# Swaps in an antibody Fv against initiation factor IF-1

The target was translation initiation factor IF-1 from an Acidobacteriota bacterium, a small protein that helps ribosomes begin protein synthesis.

Target sequence: MTAGRGATGKLVEAVVEEELPNALFRLTLADRTQVLAHVGDKRANDFLRLLPGDRVEVRLSPYDDRRGRILRRVRQ

Starting Fv: VH: QVQLLQSGAELVRPGASVTLSCKASGYTFTSSFIHWVKQTPVRGLDWIGAFHPRTDITASNQKVKGRAILTADKSSSTAYMELRSLTSEDSAVYYCTRLRSDDDGGVWGTGTTVTVSS VL: DVLMTQTPLSLPVSLGGQASISCRSSQSLLDPFGDQRLEWYLQKPGQSPKLLIYKASNRYSGVPDRFSGSGSGTDFTLKISRVETEDLGVYYCFQLTQPPLTFGGGTKLEIK

Co-folded model of the target and the binder:
Amino acid sequence: MTAGRGATGKLVEAVVEEELPNALFRLTLADRTQVLAHVGDKRANDFLRLLPGDRVEVRLSPYDDRRGRILRRVRQ
Amino acid sequence: QVQLLQSGAELVRPGASVTLSCKASGYTFTSSFIHWVKQTPVRGLDWIGAFHPRTDITASNQKVKGRAILTADKSSSTAYMELRSLTSEDSAVYYCTRLRSDDDGGVWGTGTTVTVSS
Amino acid sequence: DVLMTQTPLSLPVSLGGQASISCRSSQSLLDPFGDQRLEWYLQKPGQSPKLLIYKASNRYSGVPDRFSGSGSGTDFTLKISRVETEDLGVYYCFQLTQPPLTFGGGTKLEIK
């Protein structure tokens, strides 16, 4: 039974490619897949400013593998 | 062109299990969830669950209570659904589908009819 | 669970006429990306469902412009102008906002 794994999208590292209107971002994953993402936790990310080239940790949608939620900036 | 080709019709006895297959072509199999949907004349379309061939992430509808086991074989680009402990309520057409919210759109398999009879 | 309620269940129309199908959800289908995660499918007799409309109002490639989707939040409508025999079948709405993913009960479009 994989209910716990199936209920939560995968965490991955991605690179910010560009900022889009309405606080959305286009990201590129290690496998070159592009995803559209929003910033997930407003409290933890109040000061988060993302520029092209920044590395981020992203939780991918468990049902739509072209979308995700940015959790934090990753150093380096 | 994206295609999902499903296995042929199944006639099975109550209490048995059946495994349905869904062979994908025309896209990168490991890039997308494969979803499974049940169709009956009375209840229409019911989502069973989803399986991601790259990550092995699995989600399923609580209504199936673990009787549907979703897997895939990456080397053959084939998704599988095993249905266990069949009853007459499982008689239905079962589809695999790649559900997307963009212009790469929902592509549905050809469907497999399962008939459970005593 | 997001409950999807589709009306009417059966919709007889004249060839060349107009059809309107309603779909209501028990929760908003607006996602964090600003998209209305509502799709419309047509299942013709003996065939698999085919995508007509995604994100509530966008026609899928190859779908004639006599099909139009509208609505937001919890109320959505599919309209079909100048109905043709190839439009016959069962129409389903479908939400893709949260599991379990759920369908409306279907609307059978038929010629009277």

Numbering is sequential along each chain. The site centred on the target loop carrying Pro62, Tyr63, Asp64, Asp65 and Arg66, beside a strand surface formed by target Leu24, Leu36, Ala37, His38 and Arg67. All structures and binding changes were computed, and none was confirmed by measurement.

Each mutant was built on, and compared with, the best design so far.

## 1. Light Asp31Gly, Phe33Tyr and Arg37Pro

Light Asp31Gly, Phe33Tyr and Arg37Pro on the target: predicted impairment. Light Phe33 had covered the strand surface and light Arg37 had formed a salt bridge with target Asp64, while light Asp31 had no steady partner. Proline cannot supply that bridge, but the mutant could not be placed reliably and no swap could be singled out. The starting design stayed.

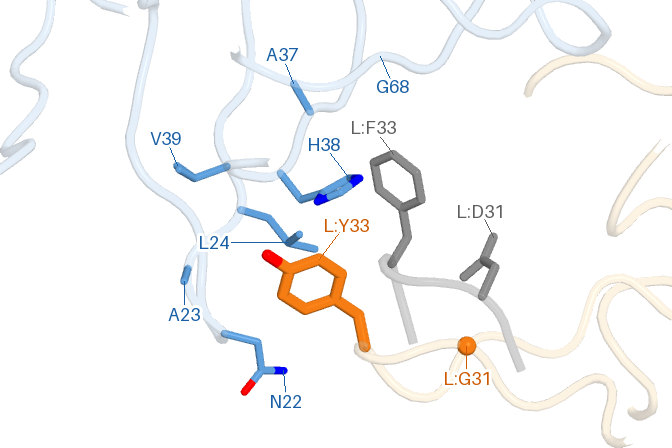
Light Phe33Tyr and Asp31Gly laid onto the earlier pose, with old side chains gray, new ones orange, and target residues including Leu24, Ala37 and His38 blue. Throughout, dashed lines are the polar contacts of just the one model drawn; only those that persist from model to model count as bonds in the text.

## 2. Heavy Thr55Ala

Tried heavy Thr55Ala; binding to the target dropped, per model. The threonine had only grazed target Lys10, and the mutant's placement was uncertain. So slight a contact did not explain the loss. The swap was discarded.

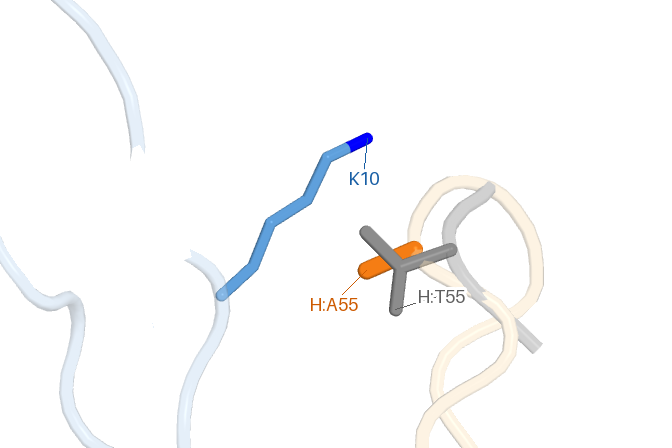
Heavy Thr55Ala overlaid on the earlier pose beside target Lys10.

## 3. Light Asp35Leu

For light Asp35Leu, the model expected binding to fall. The aspartate had formed a salt bridge with target Arg67, and no dependable complex emerged without it. Leucine is similar in size but uncharged, so the lost charge pairing was the likely cause. Aspartate was retained.

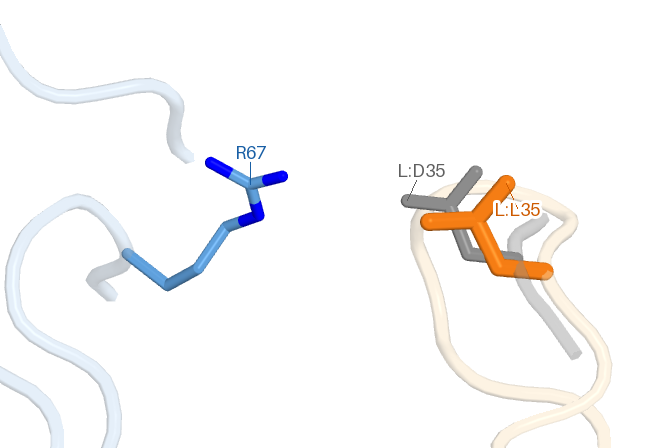
Light Asp35Leu with target Arg67.

## 4. Light Pro32Arg

Light Pro32Arg on the target: predicted impairment. The proline had rested against target His38, whereas the arginine's position was unresolved. Losing the ring may have loosened the loop that presents light Phe33, and a positive charge near target Arg67 may have added to the cost. Proline stayed.

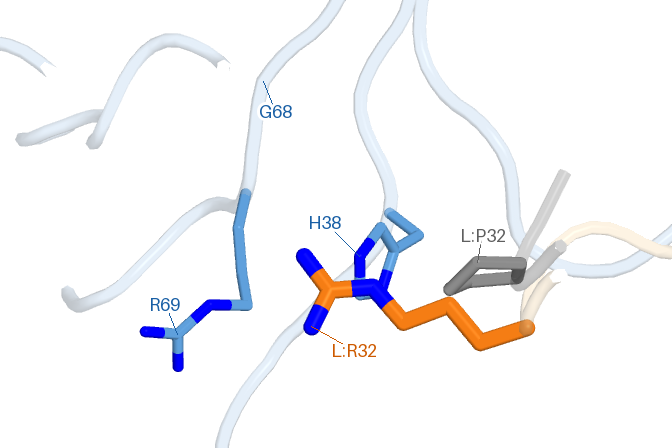
Light Pro32Arg overlaid on the earlier pose with target His38, Gly68 and Arg69.

## 5. Light Phe33Ser

Tried light Phe33Ser; modelled binding dropped. The phenyl ring had lain across target Leu24, Leu36, Ala37, His38 and Arg67. Small, polar serine probably could not cover this partly hydrophobic patch, although the mutant gave no trustworthy geometry to confirm that. It was set aside.

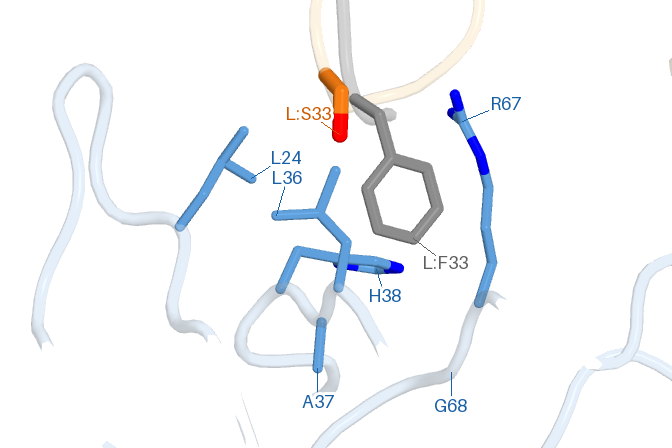
Light Phe33Ser overlaid on the earlier pose with target Leu24, Leu36, His38 and Arg67.

## 6. Heavy Leu99Arg; light Pro32Val and Arg37Phe

For heavy Leu99Arg with light Pro32Val and Arg37Phe, the model expected binding to fall. Heavy Leu99 had brushed target Tyr63, light Pro32 had met target His38, and light Arg37 had paired with target Asp64. Removing that salt bridge or putting a charge beside the tyrosine could each have hurt, but the new contacts were undetermined. None of the swaps was kept.

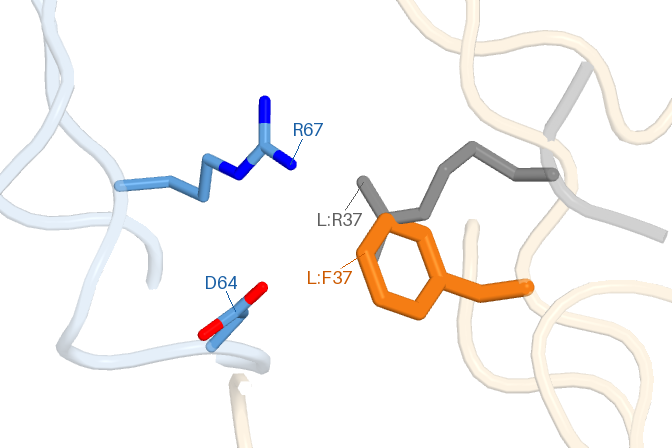
Light Arg37Phe with target Asp64 and Arg67.

## 7. Heavy Asp56Tyr and Ile57Tyr; light Phe33Leu

Heavy Asp56Tyr and Ile57Tyr with light Phe33Leu on the target: predicted impairment. Heavy Asp56 had skimmed target Arg5, and heavy Ile57 had sat against target Gly6 and Lys10. The tyrosines may have crowded that edge, or leucine may have covered the strand surface less fully than light Phe33. No reliable structure separated these possibilities, and the starting design stood.

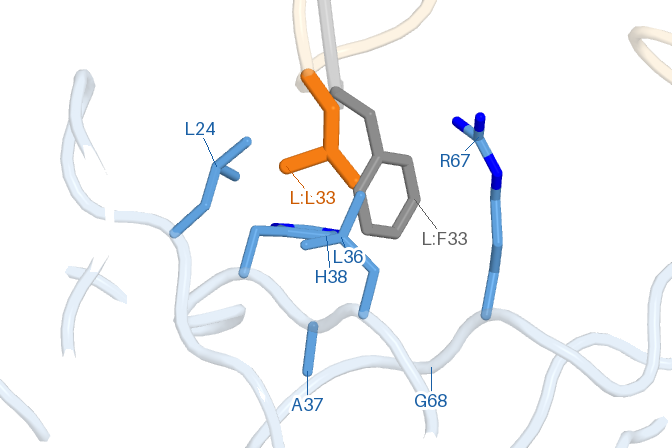
Light Phe33Leu overlaid on the earlier pose with target Leu24, Leu36, His38 and Arg67.

## 8. Heavy Phe33Trp, Arg54Met and Ser101Thr

Tried heavy Phe33Trp, Arg54Met and Ser101Thr; binding dropped, per model. Heavy Phe33 had pressed against target Pro62 and Tyr63, heavy Ser101 had hydrogen-bonded to target Asp64, and heavy Arg54 had just reached target Asp31. Extra bulk against the central loop was a plausible problem, though the mutant's fit could not be established. It was dropped.

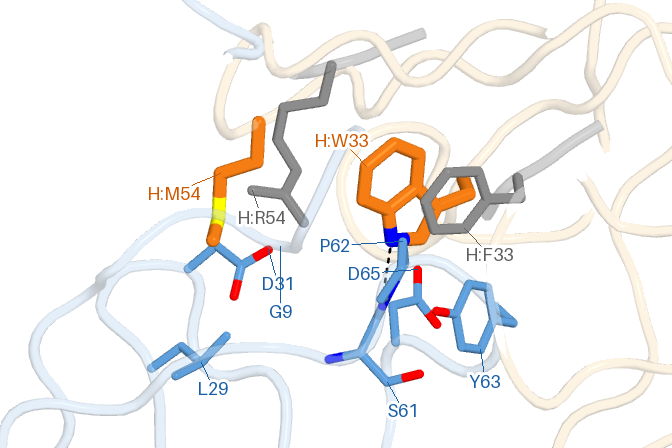
Heavy Phe33Trp and Arg54Met with target Asp31, Pro62, Tyr63 and Asp65.

## 9. Heavy Thr58Lys and Gly106Ser; light Thr97Val

For heavy Thr58Lys and Gly106Ser with light Thr97Val, the model expected binding to rise. Heavy position 58 traded a backbone-to-backbone hydrogen bond with target Gly6 for glancing contact with target Thr2, Gly6 and Pro62. Heavy position 106 had no stable partner before or after. Light position 97, previously unengaged, gained a backbone hydrogen bond to target Tyr63.

Elsewhere, heavy Ser32 and the backbone of heavy Phe33 gained hydrogen bonds to target Asp65. New bonds from backbone atoms and unchanged residues suggested that the Fv had settled differently around the central loop, though no single swap could be credited. This became the best design so far.

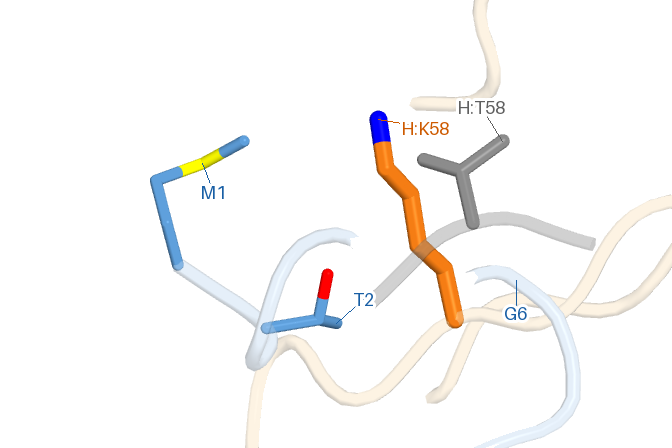
Heavy Thr58Lys with target Met1, Thr2 and Gly6.

## 10. Heavy Arg100Lys

Heavy Arg100Lys on the target: predicted improvement. Both residues formed a salt bridge with target Asp65, so the contacts did not explain the gain. Lysine's smaller charged group may simply have fitted more easily. The swap was carried forward.

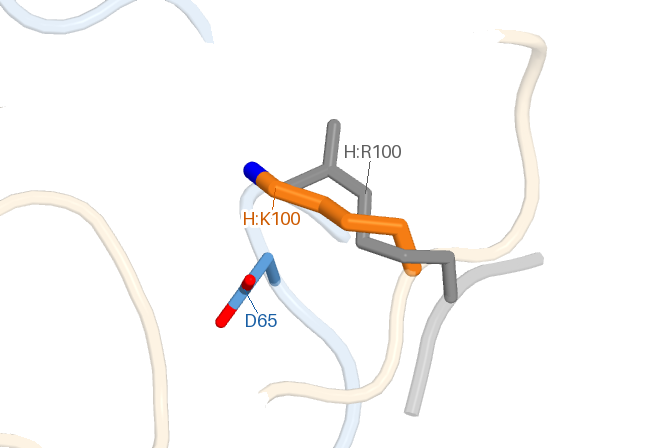
Heavy Arg100Lys with target Asp65.

## 11. Heavy Ser32Leu and Ala50Asp; light Phe33Tyr

Tried heavy Ser32Leu and Ala50Asp with light Phe33Tyr; modelled binding dropped sharply. Leucine could not reproduce the serine's side-chain hydrogen bond to target Asp65. Aspartate brought charge where alanine had lightly touched target Pro62, and tyrosine added a hydroxyl to the ring covering the strands. Any of these might have contributed, and the complex was too uncertain to tell. All were discarded.

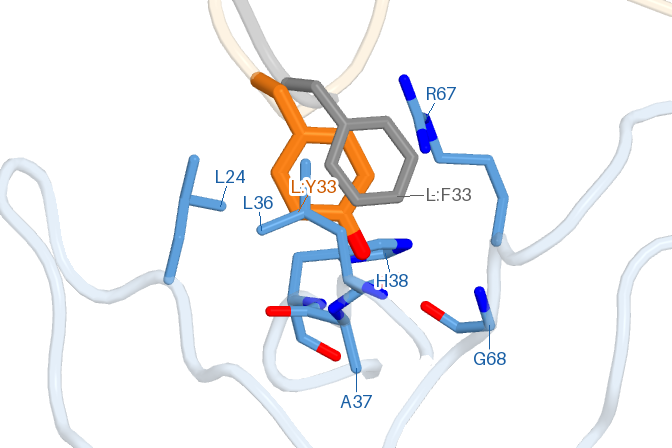
Light Phe33Tyr overlaid on the earlier pose with target Leu24, Leu36, His38 and Arg67.

## 12. Light Pro99Ser

For light Pro99Ser, the model expected binding to fall steeply. Proline had nestled against target Tyr63, and the mutant had no well-defined placement. Serine probably cost both a nonpolar surface for the tyrosine and the backbone restraint that shaped CDR-L3. Proline was retained.

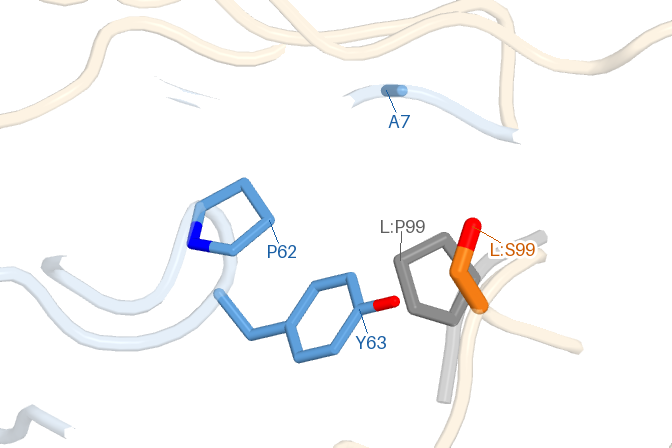
Light Pro99Ser with target Ala7, Pro62 and Tyr63.

## 13. Heavy Thr55Ala; light Arg37Phe and Leu101Gln

Heavy Thr55Ala with light Arg37Phe and Leu101Gln on the target: large predicted impairment. Heavy Thr55 had grazed target Lys10, light Arg37 had bridged to target Asp64, and light Leu101 had flanked target Tyr63. The alanine had already fared worse alone, and lost charge pairing and nonpolar contact may have compounded that. The mutant could not be positioned with confidence and was not kept.

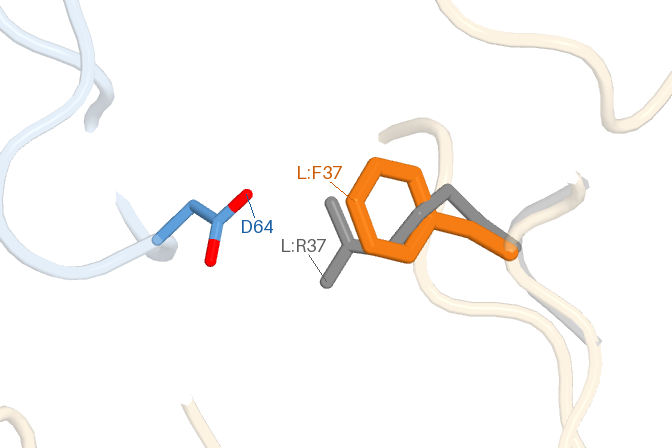
Light Arg37Phe overlaid on the earlier pose beside target Asp64.

## 14. Heavy Asp104Phe

Tried heavy Asp104Phe; binding to the target rose, per model. The aspartate had made no lasting contact, whereas phenylalanine lay against target Asp65 and Arg66. Heavy Asp102 gained a salt bridge with target Arg67, as did heavy Asp103 with target Arg66.

In exchange, target Asp65 lost its hydrogen bond with heavy Ser32 and its salt bridge with heavy Lys100. Heavy Arg54 lost a bridge to target Asp31, and light Asp31 came near the like-charged target Asp64. The added ring surface and newly paired arginines apparently outweighed these costs. This became the best design so far.

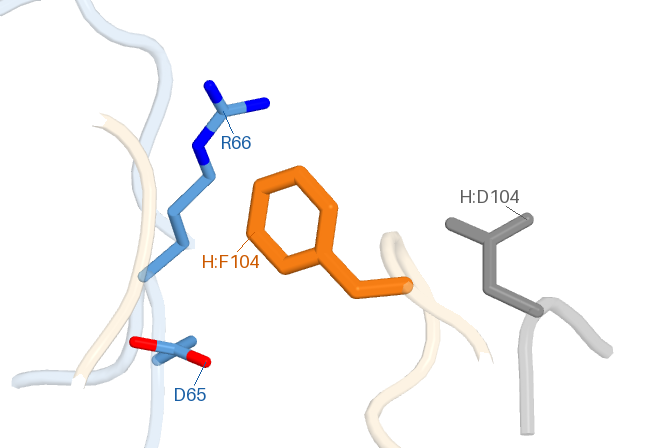
Heavy Asp104Phe with target Asp65 and Arg66.

## 15. Light Val97Ile

For light Val97Ile, the model expected binding to hold about level. Both residues hydrogen-bonded to target Tyr63 through the backbone, which probably left the extra carbon little to contribute. Valine stayed.

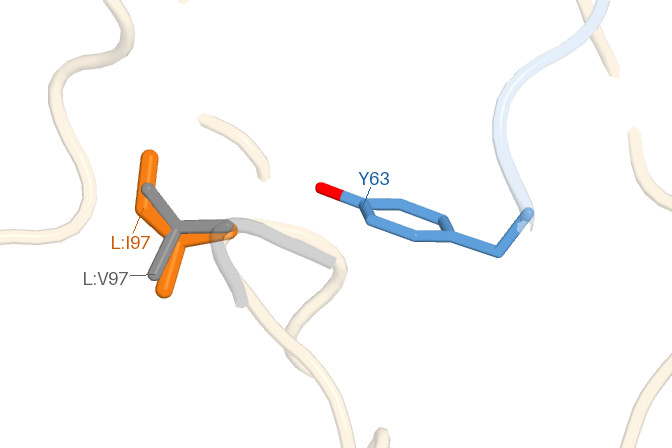
Light Val97Ile with target Tyr63.

## 16. Heavy Phe33Arg; light Phe33Leu and Arg37Ile

Heavy Phe33Arg with light Phe33Leu and Arg37Ile on the target: large predicted impairment. Heavy Phe33 had spanned target Pro62 through Asp65, with a backbone hydrogen bond to the latter. Light Phe33 had covered the strands, and light Arg37 had paired with target Asp64. Removing both rings and the charge probably undermined much of the interface, though no credible complex showed how. The swaps were discarded.

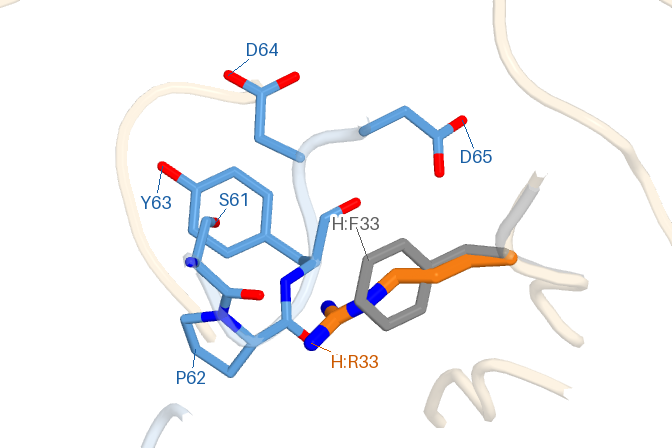
Heavy Phe33Arg overlaid on the earlier pose with target Ser61 through Asp65.

## The resulting design

The overall best was mutant 14, carrying heavy Thr58Lys, Arg100Lys, Asp104Phe and Gly106Ser with light Thr97Val. It was predicted to bind far better than the start, and its interface was modelled with confidence.

Final Fv: VH: QVQLLQSGAELVRPGASVTLSCKASGYTFTSSFIHWVKQTPVRGLDWIGAFHPRTDIKASNQKVKGRAILTADKSSSTAYMELRSLTSEDSAVYYCTRLKSDDFGSVWGTGTTVTVSS VL: DVLMTQTPLSLPVSLGGQASISCRSSQSLLDPFGDQRLEWYLQKPGQSPKLLIYKASNRYSGVPDRFSGSGSGTDFTLKISRVETEDLGVYYCFQLVQPPLTFGGGTKLEIK

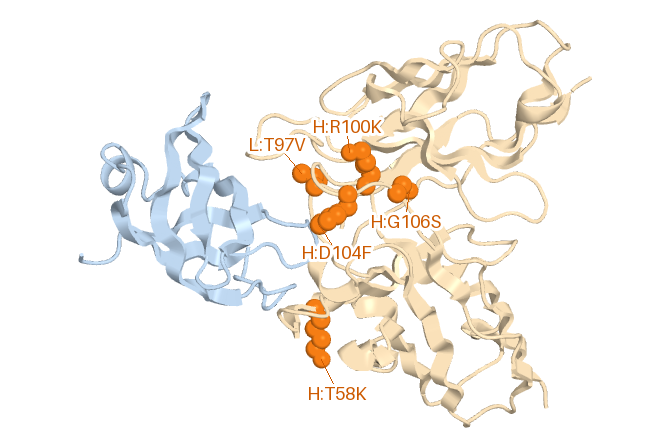
The whole final complex, with the target pale blue, the binder pale orange and side chains that differ from the start as orange spheres.

## What the predictions favored

The predictions favored enclosing target Tyr63 with rings and nonpolar side chains: heavy Phe33 and His35, and light Pro99 and Leu101. Backbone hydrogen bonds from light positions 96 and 97 completed the enclosure, with valine or isoleucine serving about equally at 97. The strand surface suited light Phe33 beside a rigid light Pro32, while heavy Thr55, Ile57 and Ala59 lined the edge around target Lys10 and Pro62.

The charged stretch favored complementary partners: light Arg37 for target Asp64, heavy Asp103 for target Arg66, and heavy Asp102 for target Arg67. Phenylalanine beat aspartate at heavy 104, and lysine beat arginine at heavy 100.

Single swaps argued against serine at light 99 or 33, arginine at light 32, leucine at light 35 and alanine at heavy 55. Replacing heavy Phe33 or light Arg37 also accompanied weaker predicted binding every time, but only alongside other swaps, so their individual importance remained an inference.